The target was an HTH cro/C1-type domain-containing protein from Clostridia.

Target sequence (possibly a single domain of the protein): MKNRIAEYRKKAGMSQDQLSKKIGISRPYLSDIERGIKIPGAIIVKKICNILKTNFEALFFTEDVHYSEHILLKTAGRER

Starting antibody Fv, numbered sequentially along each chain: VH: QVQLQQSGTELKKPGASVKISCKATGYTFTNVAMEWIKQRPGHGLEWIGEILLKNGETNYNENFKGKATFTANTSSNTVYMQLSSLTSEDSAVYYCARLEIDDDSTYWGQGTLVTVSA VL: DIVMTQSQKFMSTSVGDRVSVTCKASQNVFIFLAWYQEKPGQSPKTLIYSTSIRFSGVPDRFTGSASGTDFTLTITNVQSEDLAEYFCQQLLDPPYTFGGGTKLEIK

Here is the predicted structure of the unmutated complex.
């Protein structure tokens, strides 16, 4: 399951080790989640959202939906 | 494989209490929630609540507060649900289930029939 | 509380058919939905968790999908052993509520 967790983590200035400790999971498991290999449960996702100050939609927005949003933002930016 | 073994059938009178056990065998970690579910014919499945084995935290469905109480013995990989002040409305099959907090996958016990009659 | 609605209480099908069991959440539960199968005389078992992930040992003819708050369990090539009641459950927020169930009959 593709996600933007690593992007938001880096924006928050956190290593994988720091984030995994705050969540209460192993660093290898966090790495698998960030790579989209593992799909986390609801409690884990809620903790990630809370720590990174975001929501499910922002983290798990697909490449297609994100790309569409990006195109719309670029168009709106030109008209601004 | 993880298996959950529940205690056997209970026959009780109104006003009594009952304590149901649920023992996990095989692989068990502390990062699980042990769930309790009630099933009456024609009433579907009702979530009673849970106990988180990592810290002993409990969450109860408001409809079961005062009715159900959860405890755990982590050294024996066993959780318990006590039902108090039994009425005929408490006659049901009760399931324990093991929720993996990491991924939300769930393993079910075999169920415990509780019958409450005068 | 999040209400989970399975509008079809009973469904009938034949071996080899395709059938879809539906479940609607009263609010967004994202991916945090499971499907369970309860065969006559047996306890429930997990078929699907996280909307679309098959539990270990579940045949690939069982698939889960969603559109918004509408969740679907699809059974292709229905087999006689699929005679069961099917339940959804949301796992986002306590109380972790179940749908009312759908009894599938095989003719």
């Amino acid at each position: 399951m593709k996600n933007r967790i690593a992007e938001y983590r880096k924006k928050a200035g956190m290593s994988q080790d720091q984030l995994s400790k705050k969540i209460g999971i192993s660093r290898p498991y966090l790495s698998d989640i960030e790579r989209g290999i593992k799909i986390p449960g609801a409690i884990i996702v809620k903790k990630i959202c809370n720590i990174l100050k975001t929501n499910f939609e922002a983290l798990f927005f697909t490449e297609d939906v994100h790309y569409s949003e990006h195109i719309l933002l670029k168009t709106a930016g030109r008209e601004r | 494989q993880v298996q959950l073994q529940q205690s056997g059938t209970e026959l009780k009178k109104p006003g009594a209490s009952v304590k149901i056990s649920c023992k996990a065998t095989g692989y068990t970690f502390t990062n699980v929630a042990m769930e309790w579910i009630k099933q009456r014919p024609g009433h579907g499945l009702e979530w009673i609540g849970e106990i988180l084995l990592k810290n002993g935290e409990t969450n109860y469905n408001e409809n079961f507060k005062g009715k159900a109480t959860f405890t755990a013995n982590t050294s024996s990989n066993t959780v318990y649900m006590q039902l108090s002040s039994l009425t005929s409305e408490d006659s049901a099959v009760y399931y324990c289930a093991r929720l993996e907090i990491d991924d939300d996958s769930t393993y079910w016990g075999q169920g415990t029939l509780v019958t409450v009659s005068a | 509380d999040i209400v989970m609605t399975q509008s079809q209480k009973f469904m009938s099908t034949s071996v080899g058919d395709r059938v879809s069991v539906t479940c609607k959440a009263s609010q967004n539960v994202f991916i945090f939905l499971a499907w369970y199968q309860e065969k006559p005389g047996q306890s429930p078992k997990t078929l699907i968790y996280s909307t679309s992930i098959r539990f270990s040992g579940v045949p690939d003819r069982f698939t889960g999908s969603a559109s918004g708050t509408d969740f679907t369990l699809t059974i292709t090539n229905v087999q006689s052993e699929d005679l069961a009641e099917y339940f959804c459950q949301q796992l986002l927020d306590p109380p972790y509520t179940f749908g009312g169930g759908t009894k599938l009959e095989i003719k």

The structures and binding effects described here were predicted by computation, and none was measured experimentally.

## Variant 1

Three light-chain swaps, F to L at position 32, L to G at 91 and L to M at 92, were predicted to destabilize the complex severely. In the starting template, F32 of CDR-L1 lay against target G41, A42, V45 and F56, while the backbone of L92 in CDR-L3 hydrogen-bonded to target K46. The variant could not be placed reliably. Losing the broad aromatic ring may have mattered, as may the added flexibility of glycine.

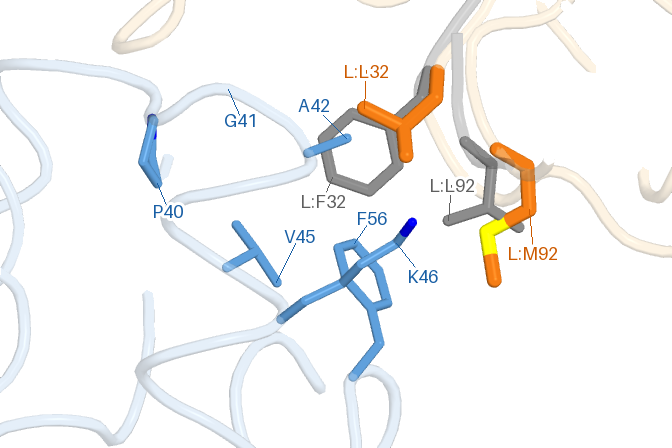
Light-chain F to L at 32 and L to M at 92 near target G41, A42, V45, K46 and F56, with old side chains gray, new ones orange and target residues blue. In every panel, a dashed line is a polar contact in that particular model; the description keeps to bonds found in a majority of the models.

## Variant 2

Swapping heavy-chain K to L at position 54 and D to V at 104 was expected to hurt badly. K54 had only grazed target G24, but D104 in CDR-H3 rested on target G41 and hydrogen-bonded to the backbone of A42. Valine's side chain cannot make that bond. The binder shifted and also lost the backbone bond between heavy-chain D102 and target G41, suggesting that D104 helped to anchor the loop.

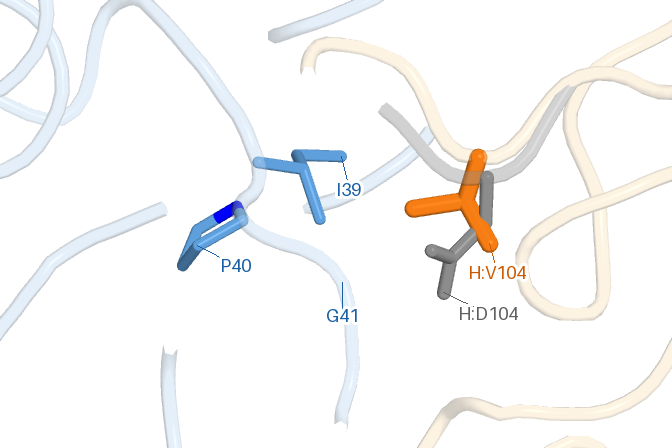
Heavy-chain D to V at 104 beside target I39, P40 and G41.

## Variant 3

Heavy-chain D to T at position 102, with light-chain I to W at 31 and F to M at 32, was predicted to be strongly destabilizing. T102 kept the aspartate's contacts with target Y29 and G41. Where I31 had touched target M1 and F56, W31 reached M1, I39, P40, V45 and F60 and bonded to the P40 backbone, but left F56. M32 lost target V45, and the binder moved. The tryptophan's wider reach evidently did not offset the combined disruption.

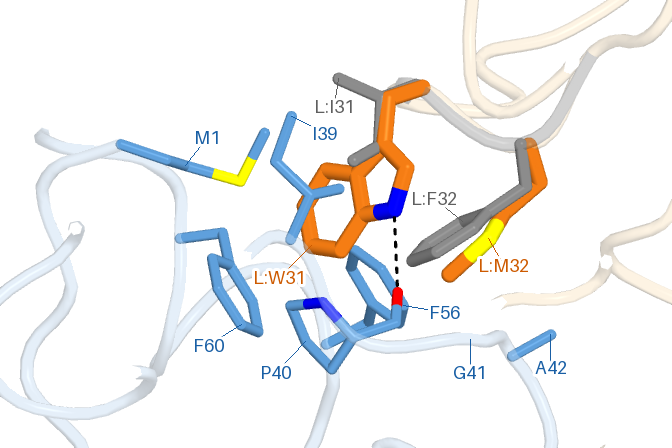
Light-chain I to W at 31 and F to M at 32 among target M1, I39, P40, F56 and F60.

## Variant 4

A large penalty was predicted for heavy-chain D to R at position 102 with light-chain F to V at 30. R102 still packed against target Y29 and bonded to Y29 and G41 through its backbone, which any of these side chains leaves available. Light-chain V30 kept target F56 but lost E57, and in the shifted pose light-chain I31 lost F56. The charge reversal or the smaller CDR-L1 residue could have been responsible.

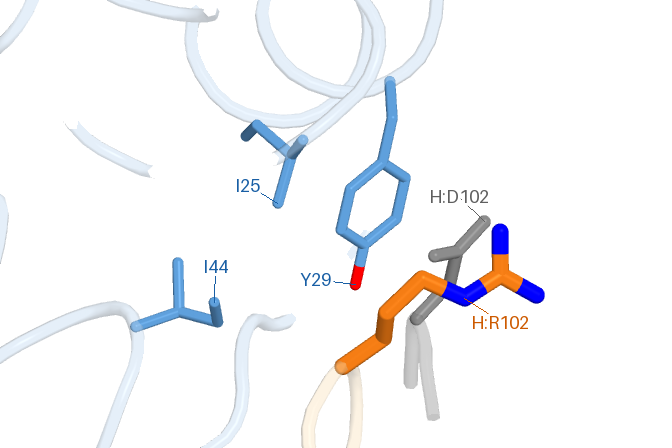
Heavy-chain D to R at 102 near target I25, Y29 and I44.

## Variant 5

Heavy-chain M to I at position 34 and light-chain F to H at 30 were together predicted to stabilize the complex, and this variant became the template. Position 34, in CDR-H1, had no lasting target contact with either residue. H30 kept a ring against target F56 but lost E57, while the binder shifted and light-chain I31 left F56. The same losses had occurred in variant 4, so the contacts did not explain the gain.

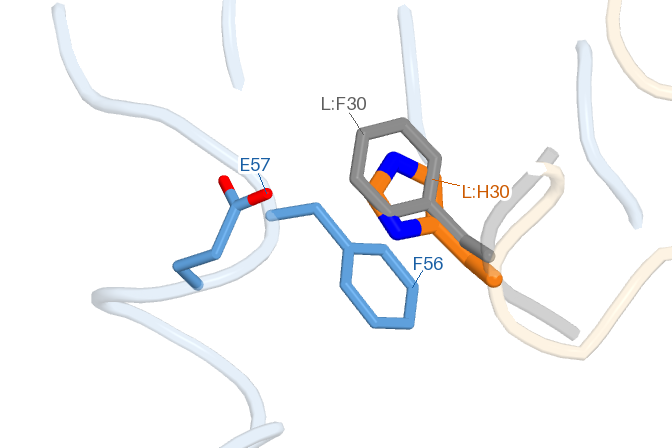
Light-chain F to H at 30 beside target F56 and E57.

## Variant 6

Swaps of heavy-chain D to K at position 102, light-chain L to F at 92 and light-chain D to E at 93 were expected to hurt. K102 preserved the existing contacts, and F92 added packing against target K46 to its backbone bond. However, the pose changed, and the salt bridge from light-chain D93 to K46 dwindled to a glancing contact. Glutamate had the same charge, so its extra length may have suited the site poorly.

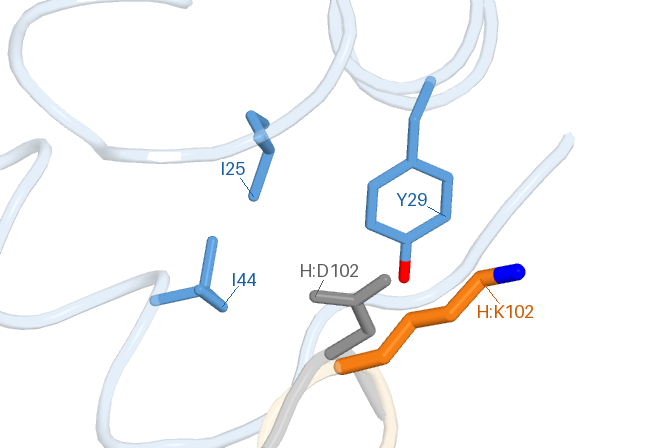
Heavy-chain D to K at 102 near target I25, Y29 and I44.

## Variant 7

The complex was predicted to be greatly destabilized by heavy-chain D to F at position 104, with light-chain L to E at 92 and D to Q at 93. No dependable binding arrangement emerged. Phenylalanine could not supply the hydrogen bond to target A42, nor neutral glutamine the salt bridge to target K46. A new negative charge at neighboring position 92 was apparently not enough to compensate.

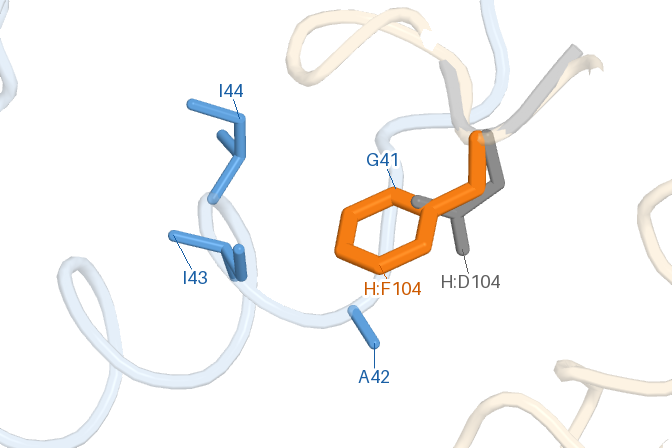
Heavy-chain D to F at 104 against target G41, A42, I43 and I44.

## Variant 8

Light-chain H to N at position 30 and D to Y at 93 were expected to hurt considerably. These swaps removed the ring lying on target F56 and the charge paired with target K46, and the binder's placement became uncertain. Losing the salt bridge was a plausible cause, though neither swap was tried alone.

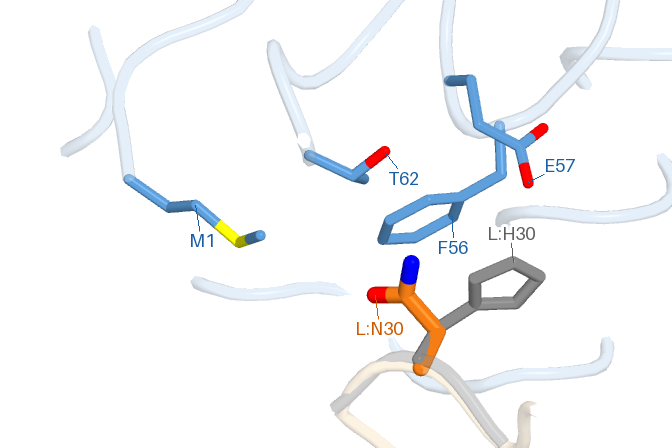
Light-chain H to N at 30 near target M1, F56 and E57.

## Variant 9

In CDR-L2, light-chain S to V at position 50 and I to W at 53 were predicted to destabilize the complex markedly. V50 packed against target I39, which serine had only brushed, and W53 kept the isoleucine's contact with I39 while adding target H70. The added contacts did not account for the outcome, although the extra bulk may have been hard to accommodate.

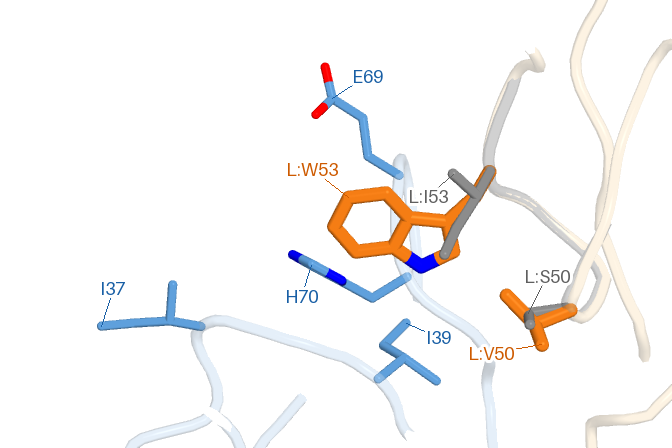
Light-chain S to V at 50 and I to W at 53 near target I37, I39 and H70.

## Variant 10

Heavy-chain D to E at position 102 and D to L at 103, joined by light-chain D to S at 93, were expected to do substantial harm. The variant had no trustworthy pose. D103 had only skimmed target Y29 and I39 to G41, though it may have shaped CDR-H3. Serine at 93 again removed the charged partner of target K46.

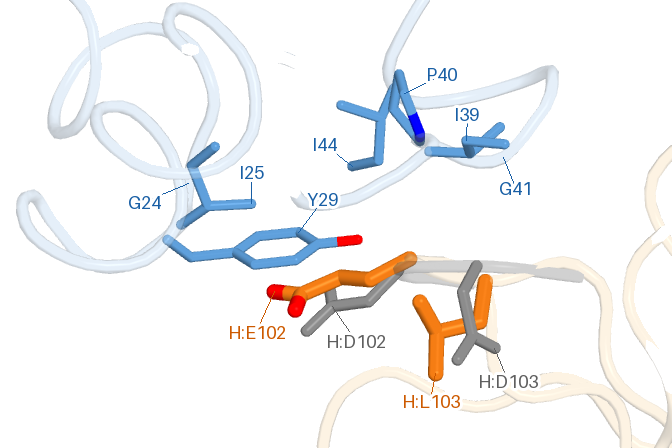
Heavy-chain D to E at 102 and D to L at 103 near target Y29, I39, P40 and G41.

## Variant 11

Swapping heavy-chain D to I at position 102 and light-chain L to V at 33 was expected to help, and both swaps entered the template. I102 retained the packing on target Y29 and the backbone bonds to Y29 and G41, so these did not require an acidic side chain. V33, like the leucine before it, made no persistent target contact, but light-chain I31 regained target F56. A small adjustment of CDR-L1 may therefore have contributed.

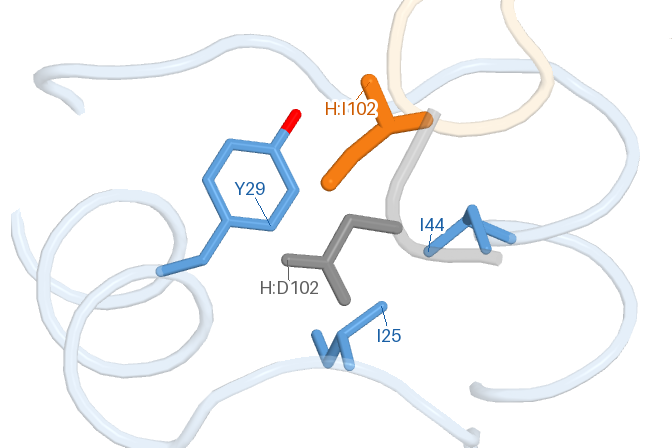
Heavy-chain D to I at 102 near target I25, Y29 and I44.

## Variant 12

Heavy-chain I to Q at position 102 with light-chain H to N at 30 was predicted to destabilize the complex. Although the binder moved, Q102 still engaged target Y29 and G41, and N30 still touched target F56. The contacts thus offered no clear explanation, but an amide may have packed less well on F56 than a ring.

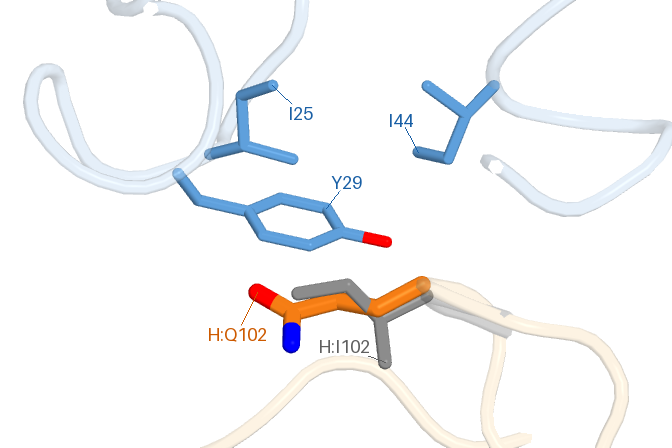
Heavy-chain I to Q at 102 near target I25, Y29 and I44.

## Variant 13

For heavy-chain D to I at position 104 with light-chain I to Y at 31, the prediction was a large loss of stability. Y31 kept target M1 and F56, added I39 and hydrogen-bonded to the P40 backbone while packing against that residue. I104 stayed on target G41 but lost the bond to A42, and the pose shifted. As in variant 2, a nonpolar side chain seemed a poor replacement for this aspartate.

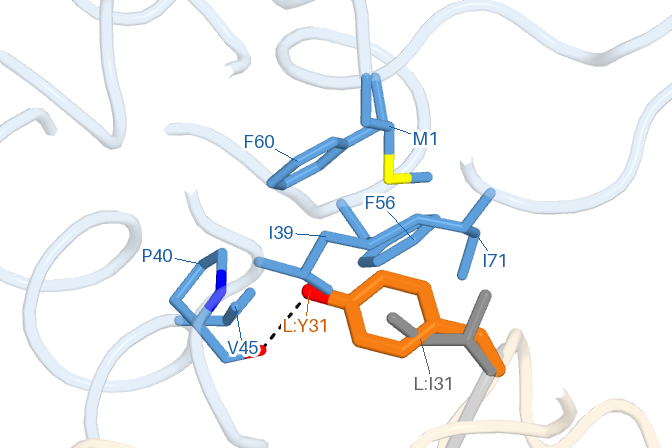
Light-chain I to Y at 31 among target M1, I39, P40 and F56.

## Variant 14

Heavy-chain D to H at position 104 and light-chain H to Y at 30 were expected to hurt severely. H104 lay against target G41, A42 and I43 without bonding to the A42 backbone. Y30 kept target F56 and gained packing and a hydrogen bond with E57, but the binder shifted and light-chain I31 lost F56. Because A42 began a helix, where backbone NH groups are exposed, aspartate probably complemented it better than histidine did.

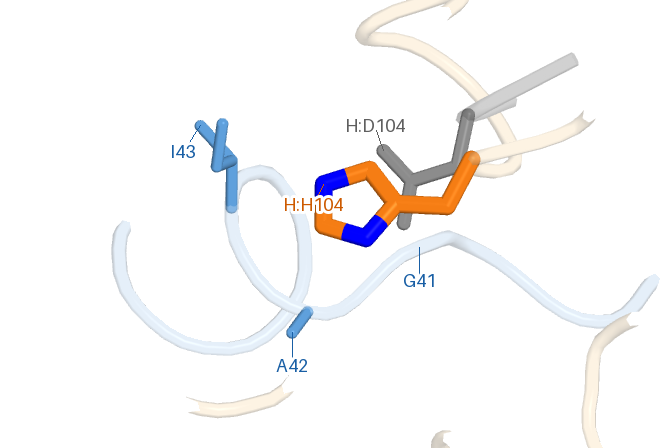
Heavy-chain D to H at 104 against target G41, A42 and I43.

## Variant 15

Light-chain F to L at position 32, S to A at 50 and L to I at 91 were predicted to destabilize the complex greatly. No reliable pose was obtained. S50 and L91 had made only marginal contact with target I39 and A42, respectively. The likeliest cause was the swap shared with variant 1, since leucine could not reproduce the flat face that F32 presented to the target.

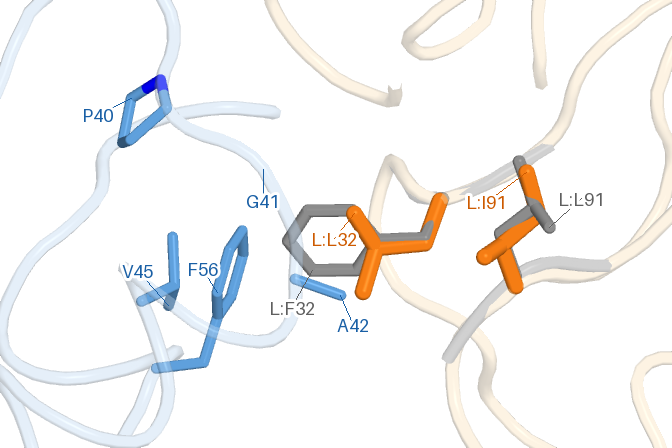
Light-chain F to L at 32 and L to I at 91 near target G41, A42, V45 and F56.

## Variant 16

Heavy-chain I to D at position 102 and T to V at 106, with light-chain I to Y at 31, were predicted to stabilize the complex, and all were carried into the template. The restored D102 kept the contacts with target Y29 and G41, and position 106 still had no sustained target contact. Y31 retained target M1 and F56, added I39 and bonded to the P40 backbone, presumably through its hydroxyl. Here heavy-chain D104 was intact, which suggested that its loss had been the main liability in variant 13.

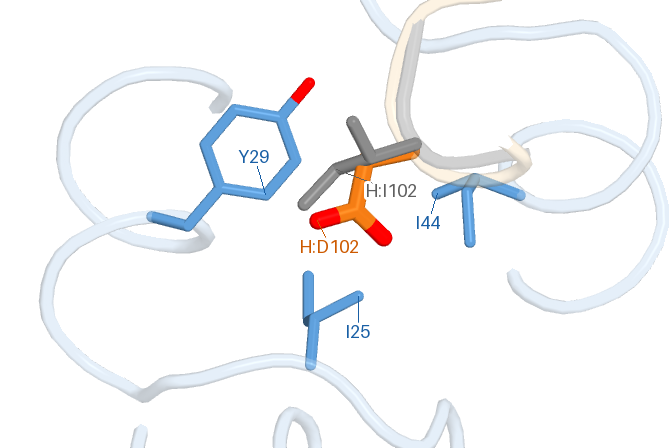
Heavy-chain I to D at 102 near target I25, Y29 and I44.

## The resulting design

Variant 16 was the best overall, with a confidently modelled interface, and was predicted to form a far more stable complex than the starting antibody. It differed from that antibody by heavy-chain I34 and V106 and light-chain H30, Y31 and V33.

Final sequence: VH: QVQLQQSGTELKKPGASVKISCKATGYTFTNVAIEWIKQRPGHGLEWIGEILLKNGETNYNENFKGKATFTANTSSNTVYMQLSSLTSEDSAVYYCARLEIDDDSVYWGQGTLVTVSA VL: DIVMTQSQKFMSTSVGDRVSVTCKASQNVHYFVAWYQEKPGQSPKTLIYSTSIRFSGVPDRFTGSASGTDFTLTITNVQSEDLAEYFCQQLLDPPYTFGGGTKLEIK

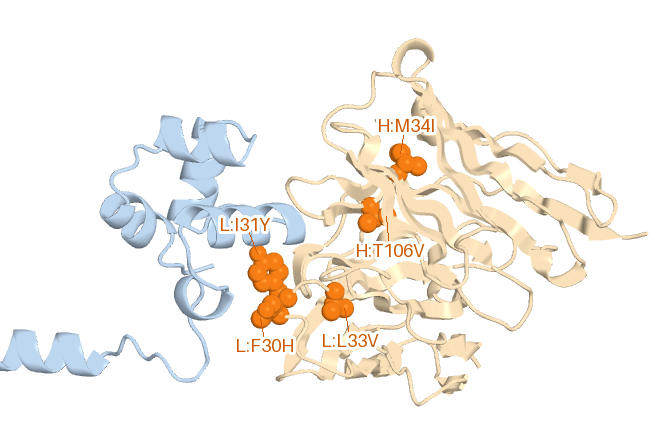
The final complex, with the target pale blue, the binder pale orange and side chains that differ from the start as orange spheres.

The predictions favored a binder that combined a few specific polar bonds with aromatic packing, although every swap was judged in combination with others. In the heavy chain, D104 bonded to the backbone of target A42, and I101, which was never varied, offered a nonpolar surface to target I43 and I44. Position 102 engaged target Y29 and G41 largely through its backbone, and both aspartate and isoleucine appeared there in improved designs.

In the light chain, the favored residues were F32 over target G41, A42, V45 and F56, H30 against F56, and Y31, which joined nonpolar packing to a bond with the target P40 backbone. I53 covered target I39, while the L92 backbone and the short, acidic D93 held target K46.

The predictions argued against replacing heavy-chain D104, light-chain F32 or light-chain D93, since every variant that did so fared worse. They also discouraged enlarging light-chain positions 50 and 53 together. Added contacts were expected to be of little use when they came at the cost of the existing anchors.